# Shaping a minibinder against a biotin attachment protein

The binder covers a surface of strands and loops on a biotin attachment protein from Planctomycetia, where hydrophobic side chains lie beside acidic ones and exposed backbone. The target sequence may represent one domain of that protein.

Target: MSRFVATGPVMRLEAIILPELGADPATPIVVSHWYVGRGGHVWEGEQLVEISAGPLTFDVSAPATGRLVEIRGREDDPVKPGEILGYVAPAEGGVAGRGDVTRRR

Starting 72-residue minibinder: RLRLMREVDRRRRSSALRRAIREIFPAISADMPIELAEDENGDPVANRLIDADGRERPLPGRVRLRDRALLQ

Co-folded model of the target and the binder:
Amino acid sequence: MSRFVATGPVMRLEAIILPELGADPATPIVVSHWYVGRGGHVWEGEQLVEISAGPLTFDVSAPATGRLVEIRGREDDPVKPGEILGYVAPAEGGVAGRGDVTRRR
Amino acid sequence: RLRLMREVDRRRRSSALRRAIREIFPAISADMPIELAEDENGDPVANRLIDADGRERPLPGRVRLRDRALLQ
């Protein structure tokens, strides 16, 4: 059995953030639909939630593989760029390589 | 044949998507072409956007019209 949390780095939740879109600030942005329910498993890059920005829609993806532990942007709620839509709890060993070689000097 | 009507509708949807993208994203110049692809249903989507500086704008996913925007 793997040890939960106790021995190493602090377990951190990964925020699902509505990215900065460069959209006109007056553009109404709302959560359209969540594809995954709270408690569901997600893969990094998996589409989690559909966002509407005026006449457009797009998806926001999981920042890490793990479990979707919190949903903050309910369907039809207005949201703003930079706002946290929810949290993923990373799977064990799933994001240990968060550093990439481009940050290696 | 009636296939022409579907192609006219497809062109209309693509034009509406480009227009909506330019309205929503001011960094996308009106003079720059917007590359579109099609999804599994033949609906236009944008997978990437290139701004006026020639730089790729990161997208969280495929950008597409809301269904009601096709009436514009």

Nothing here is measured: the structures are modelled, and the effect of each change is inferred from those predictions. Each step changes the binder and is compared with the parent sequence, meaning the best design so far.

## Step 1: R62W

Does R62W make the binder stick better to the target?

Prediction: No, it binds less well. Arginine and tryptophan at this loop position both only graze target T57, F58 and D59, so the large ring finds no new packing. Meanwhile, binder I24 loses target A23, and binder R66 loses its hydrogen bond to the target's G54 backbone.

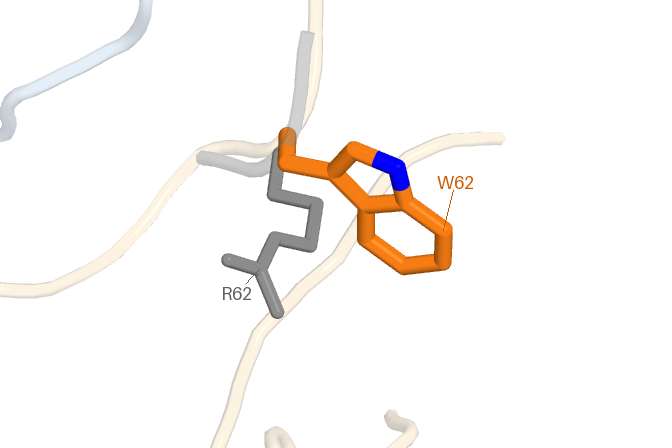
R62W, with no target residue near enough to draw; close-ups show old side chains in gray, new ones in orange and target residues in blue. Each close-up shows one of several predicted models, with close polar atoms joined by dashes; some don't hold up in repeat predictions, and the text doesn't count them.

## Step 2: A20F+V63I

Does A20F+V63I help or harm binding?

Prediction: It helps, and both changes enter the parent sequence. Position 20, in the first helix, still rests on target P55 and L56, and position 63, in the third strand, stays on L56. Larger hydrophobic side chains may cover this patch more fully, even though binder I21 loses L56. Neither change can be credited separately.

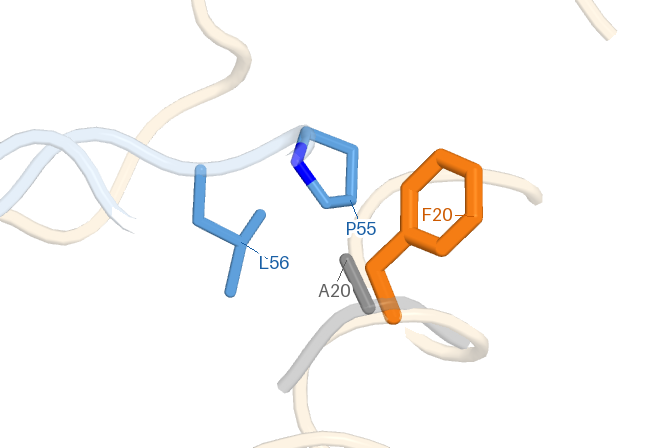
A20F beside target P55 and L56, with the old binder overlaid on the new pose.

## Step 3: F25H

Is F25H a gain-of-affinity substitution?

Prediction: No, affinity falls sharply. In the loop after the first helix, binder F25 lies against target L21 and L56. Histidine is smaller and more polar, probably a poor match for these leucines. The variant cannot be placed reliably on the target, so its contacts are unknown.

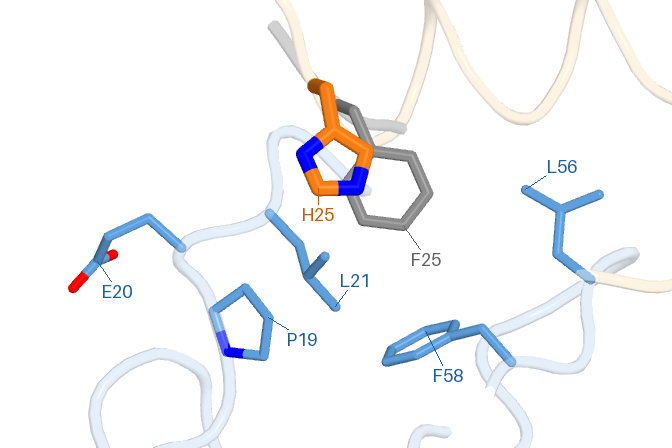
F25H overlaid on the earlier design's pose, with target P19, E20, L21, L56 and F58.

## Step 4: I24L

Does I24L reduce the binder's affinity?

Prediction: Yes, affinity seems to decrease. At the end of the first helix, isoleucine contacts target P55 and L56, whereas leucine contacts T27 and L56. The two are equally large and hydrophobic, which suggests that shape matters, perhaps isoleucine's branching close to the backbone.

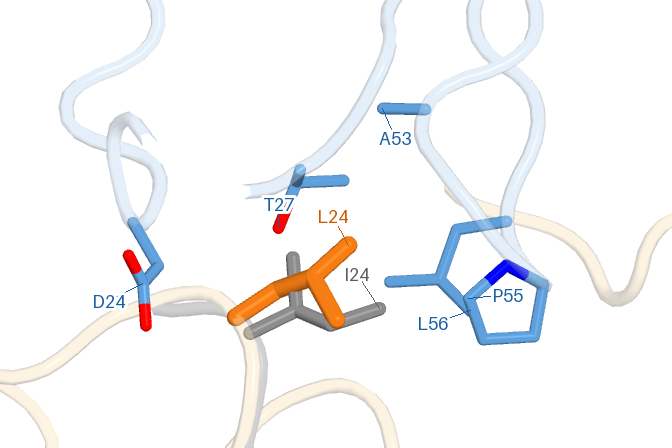
I24L near target D24, T27, P55 and L56, with the old binder overlaid on the new pose.

## Step 5: F25L+A69V

Is F25L+A69V good or bad for binding?

Prediction: Very bad. In the parent sequence, F25 meets target L21 and L56, and loop residue A69 meets target P55. The variant has no dependable binding arrangement to inspect. Losing the aromatic ring may matter, as step 3 hints, but the bulkier valine could also contribute.

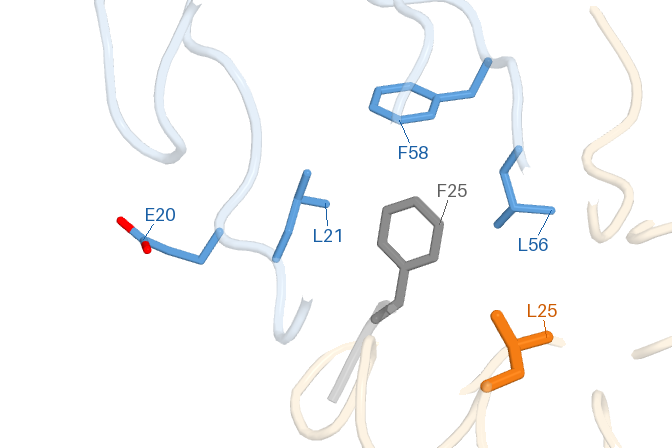
F25L overlaid on the earlier design's pose, with target E20, L21, L56 and F58.

## Step 6: F20M+E23P

If the binder differs from the parent sequence only by F20M+E23P, how does its affinity compare?

Prediction: It is much lower. Methionine keeps phenylalanine's contacts with target P55 and L56. Binder E23 has no consistent partner, and proline only brushes target D24. These contacts do not explain the drop. Proline may distort the first helix, but this pair cannot assign the blame.

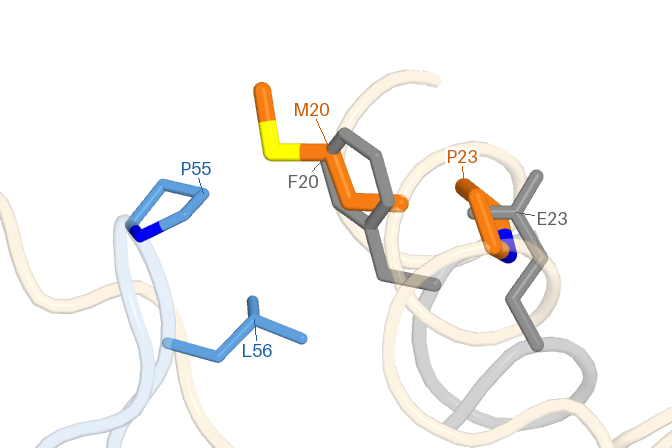
F20M+E23P, with target P55 and L56.

## Step 7: A27G

Does A27G give the binder a better hold on the target?

Prediction: Yes, binding improves, and G27 joins the parent sequence. Neither alanine nor glycine at this loop position makes lasting contact with the target. Elsewhere, binder R57 gains a hydrogen bond to the target's G22 backbone. Any benefit is probably indirect, with glycine's flexibility letting the loop settle differently.

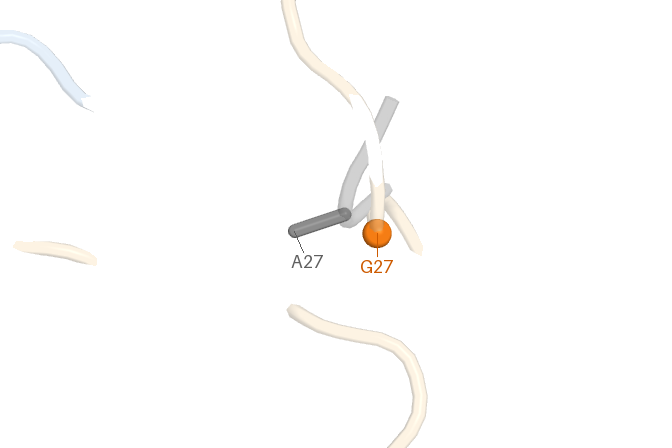
A27G, with the old binder overlaid on the new pose and no target residue near enough to draw.

## Step 8: F25Y

Put plainly, does F25Y help or harm binding?

Prediction: It harms. Phenylalanine contacts target L21, A23 and L56, while tyrosine keeps the latter two and trades L21 for G22. Binder P60 also loses target L21, and binder R64 loses a hydrogen bond to target T57. The added hydroxyl may push the ring out of its preferred hydrophobic seat.

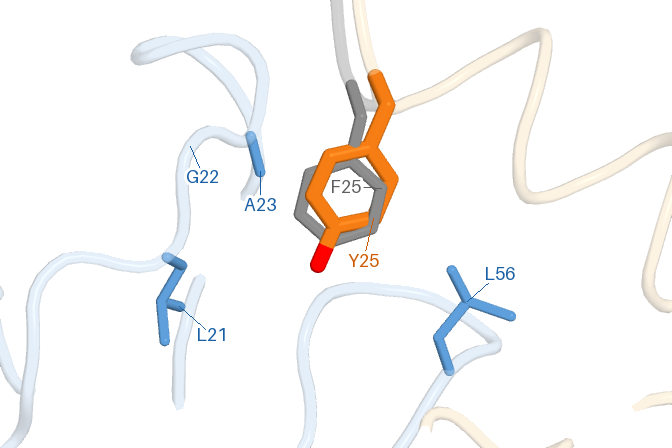
F25Y beside target L21, G22, A23 and L56.

## Step 9: I24V

Does I24V bring a gain in affinity?

Prediction: Yes, affinity improves, and V24 is carried forward. Like isoleucine, valine rests on target T27, P55 and L56 and forms a backbone hydrogen bond with target D24. Binder I21 regains target L56. Valine retains the branching that leucine lacks, and its smaller size may let the helix sit more snugly.

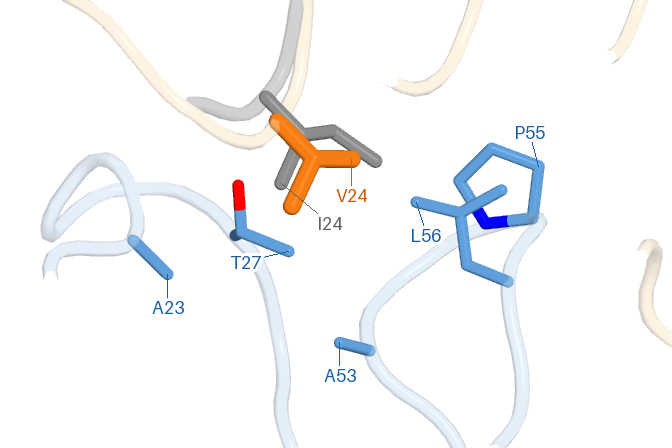
I24V among target A23, T27, A53, P55 and L56.

## Step 10: E23N

Does E23N lower affinity for the target?

Prediction: Yes, it appears to. Both side chains make only glancing contact with target D24. The losses come elsewhere, as binder P26 leaves target A23 and binder I63 leaves target F58. Asparagine favors helices less than glutamate does, which may unsettle the end of the first helix.

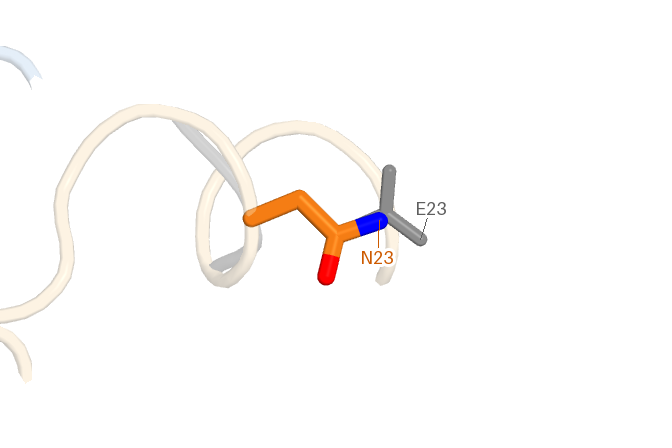
E23N, with no target residue near enough to draw.

## Step 11: P60F+R64M

Is P60F+R64M good or bad for the interaction?

Prediction: Bad, by a wide margin. Binder loop residue P60 nestles against target P19, L21 and F58, but phenylalanine keeps only P19. In the third strand, methionine retains R64's backbone pairing with target T57 but loses a further hydrogen bond to it and the salt bridges to target E50 and D59.

Binder R57 also loses its bond to the target's L21 backbone, while binder F25 gains target G22. Either change could drive the decline.

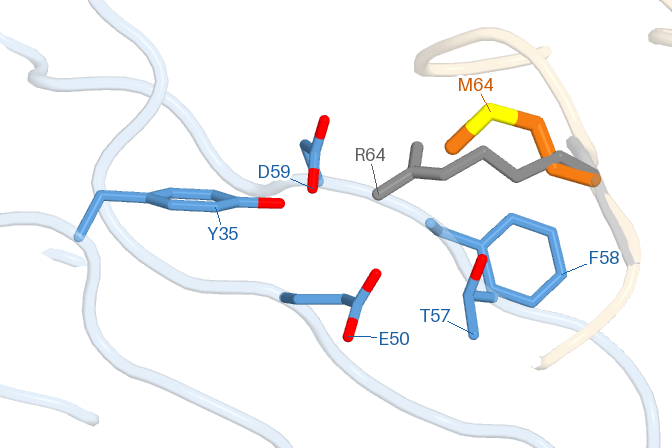
R64M near target Y35, E50, T57, F58 and D59.

## Step 12: E23P

Imagine the parent sequence with only E23P changed. How does its affinity compare?

Prediction: It is far lower. Glutamate skims target D24, and proline skims D24 and T27. Binder L65 gains target P55, but binder F20, R57 and R66 lose contacts with target L56, G22 and P55, respectively. Proline cannot donate a backbone hydrogen bond, so it probably disturbs the helix. This change could also account for step 6, leaving F20M's effect unknown.

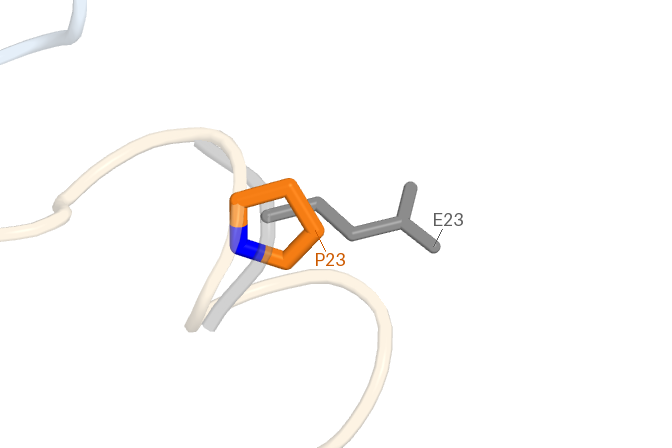
E23P, with no target residue near enough to draw.

## Step 13: R64E

Does the binder stick better with R64E?

Prediction: No, binding weakens. Backbone pairing with target T57 survives, but the additional hydrogen bond to T57 and the salt bridges to target E50 and D59 disappear. Glutamate puts a negative charge beside these acids. Methionine loses the same contacts in step 11, suggesting that arginine's positive charge is what suits this site.

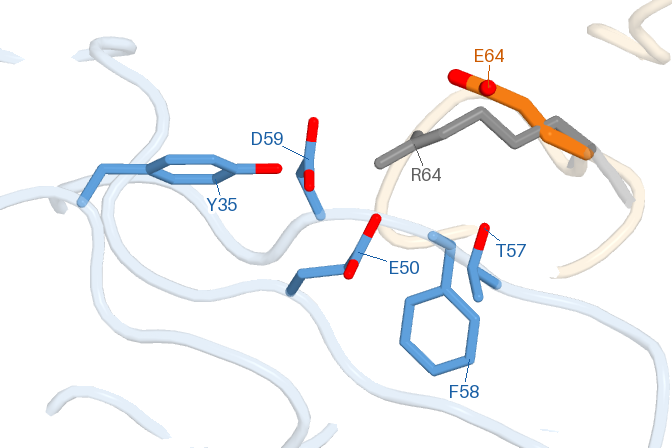
R64E near target Y35, E50, T57, F58 and D59.

## Step 14: P60R

Is P60R a help or a harm to binding?

Prediction: A harm. Arginine gives up proline's packing on target P19, L21 and F58 and makes a backbone hydrogen bond with target S61. The loop seems to rearrange, with binder L59 reaching target F58 and binder R62 reaching target Q47 and D59. However, binder I21, V24 and R57 lose target L56, T27 and G22, respectively. Compact proline probably fits this hydrophobic spot better.

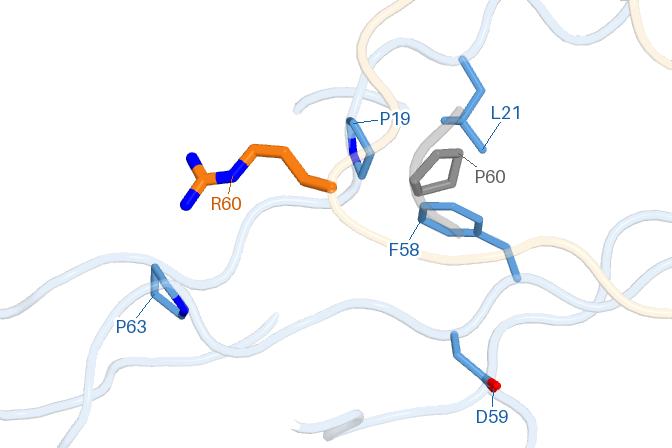
P60R near target P19, L21, F58 and D59.

## Step 15: V24L+P26Q

Is V24L+P26Q an affinity-raising pair?

Prediction: No, it greatly reduces affinity. Leucine keeps target P55, L56 and the backbone bond to D24, but loses T27. In the following loop, glutamine replaces proline's packing on target A23 and D24 with a backbone bond to G22. Binder I21, F25 and R57 lose target L56, A23 and G22, respectively.

Leucine also fares poorly in step 4, and removing proline may loosen the loop, but their shares cannot be separated.

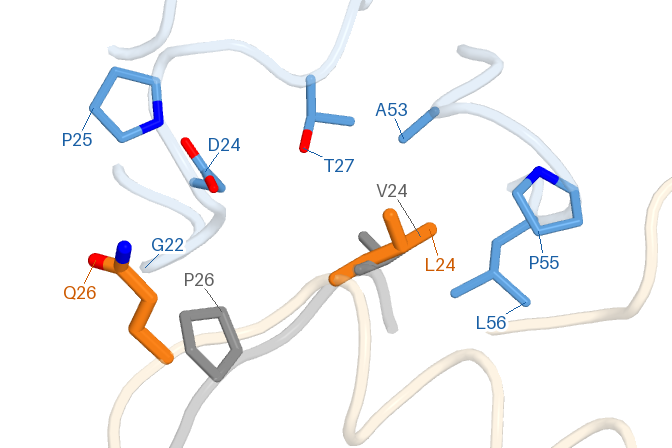
V24L+P26Q near target G22, D24, T27, P55 and L56.

## Step 16: P60M

Does P60M cost the binder affinity?

Prediction: Yes, affinity seems to fall. Methionine keeps target P19 but loses L21 and F58, and binder R57 loses its bond to the target's G22 backbone. Phenylalanine and arginine also miss L21 and F58 from this position. Hydrophobicity alone therefore seems insufficient, and proline's small, rigid ring may be what shapes the loop to fit.

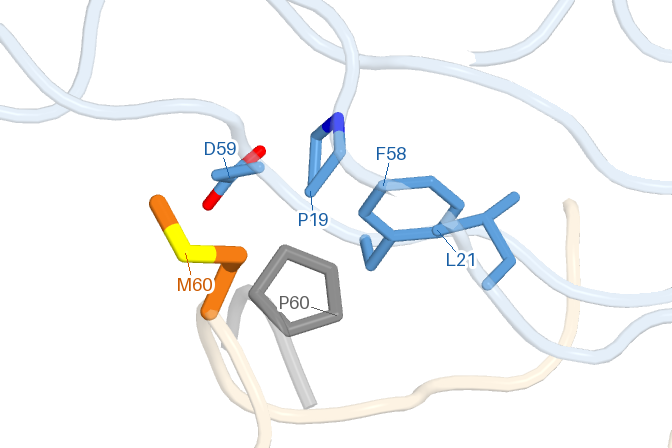
P60M near target P19, L21, F58 and D59.

## Step 17: R57I+A69P

Good or bad for binding: R57I+A69P?

Prediction: Bad. Binder loop residue R57 forms hydrogen bonds with the backbone of target L21 and G22. Isoleucine's side chain cannot make them and only grazes L21. Proline at position 69 loses alanine's contact with target P55, and binder P26 loses target A23. Both changes remove contacts, so either may be responsible.

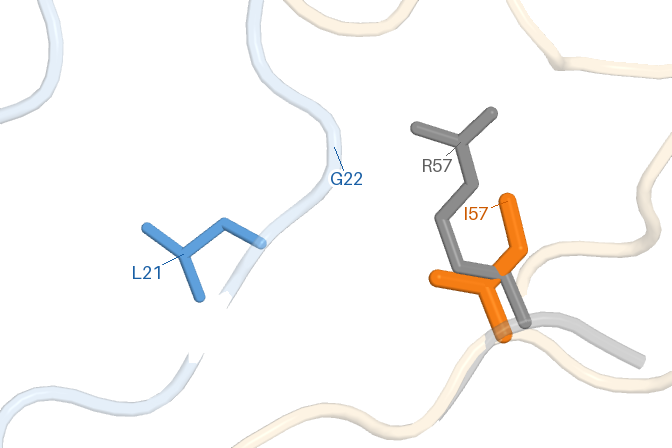
R57I beside target L21 and G22.

## Step 18: F25E

How does a binder differing from the parent sequence only by F25E compare in affinity?

Prediction: Its affinity is much lower. Glutamate keeps target L21 but loses phenylalanine's contacts with A23 and L56. Binder I21 also loses target L56, and binder V24 loses target T27 and its backbone bond to D24. New contacts from binder L59 to target F58, and from binder R62 to target Q47 and D59, do not compensate. A charged side chain probably suits this hydrophobic site poorly.

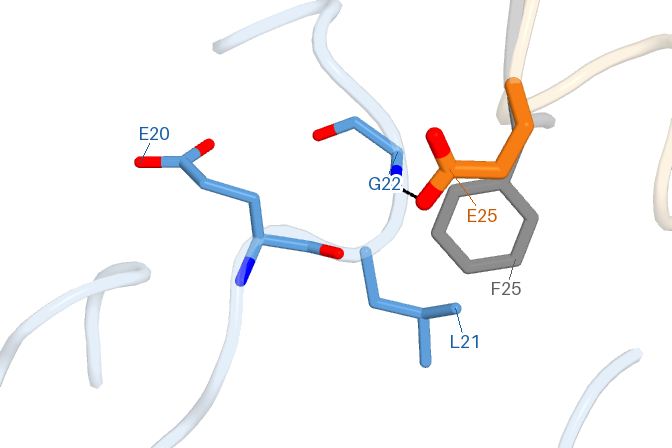
F25E near target E20, L21 and G22, with the old binder overlaid on the new pose.

## What does this target want from a binder?

The best design is the one from step 9, carrying A20F+I24V+A27G+V63I. It is predicted to bind far better than the starting design, and its interface is modelled with confidence.

Final sequence: RLRLMREVDRRRRSSALRRFIREVFPGISADMPIELAEDENGDPVANRLIDADGRERPLPGRIRLRDRALLQ

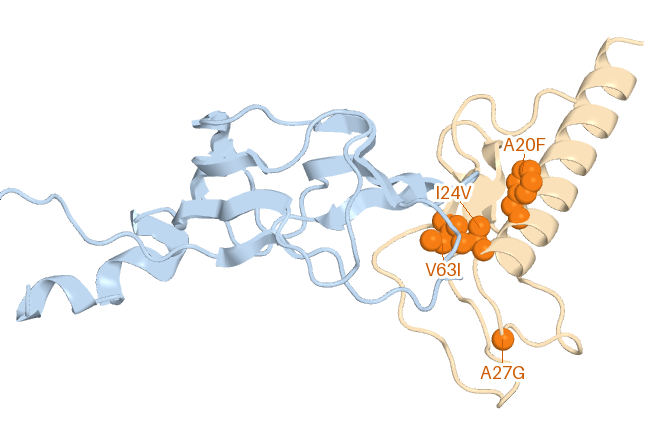
The final complex, with the target in pale blue, the binder in pale orange and side chains that differ from the start as orange spheres.

The predictions favor hydrophobic cover over target P55 and L56, supplied by binder F20, I21, V24, I63 and A69. Position 24 does best with small, branched valine. Position 25 favors phenylalanine against target L21, A23 and L56. Beside it, binder P26 rests on target A23 and D24, and flexible G27 seems to help indirectly. Binder P60 provides a compact fit against target P19, L21 and F58.

Around this packing, the modelled interface uses arginines. Binder R64 pairs with target E50 and D59 and bonds to T57. Binder R57 bonds to the backbone of target L21 and G22, and binder R66 to that of target G54 and P55, though neither is changed on its own.

The predictions argue against polar or charged replacements for binder F25, leucine at 24, longer side chains at 60, an acid at 64 and tryptophan at 62. They also disfavor asparagine and especially proline at 23, where the binder probably needs to keep its helix intact.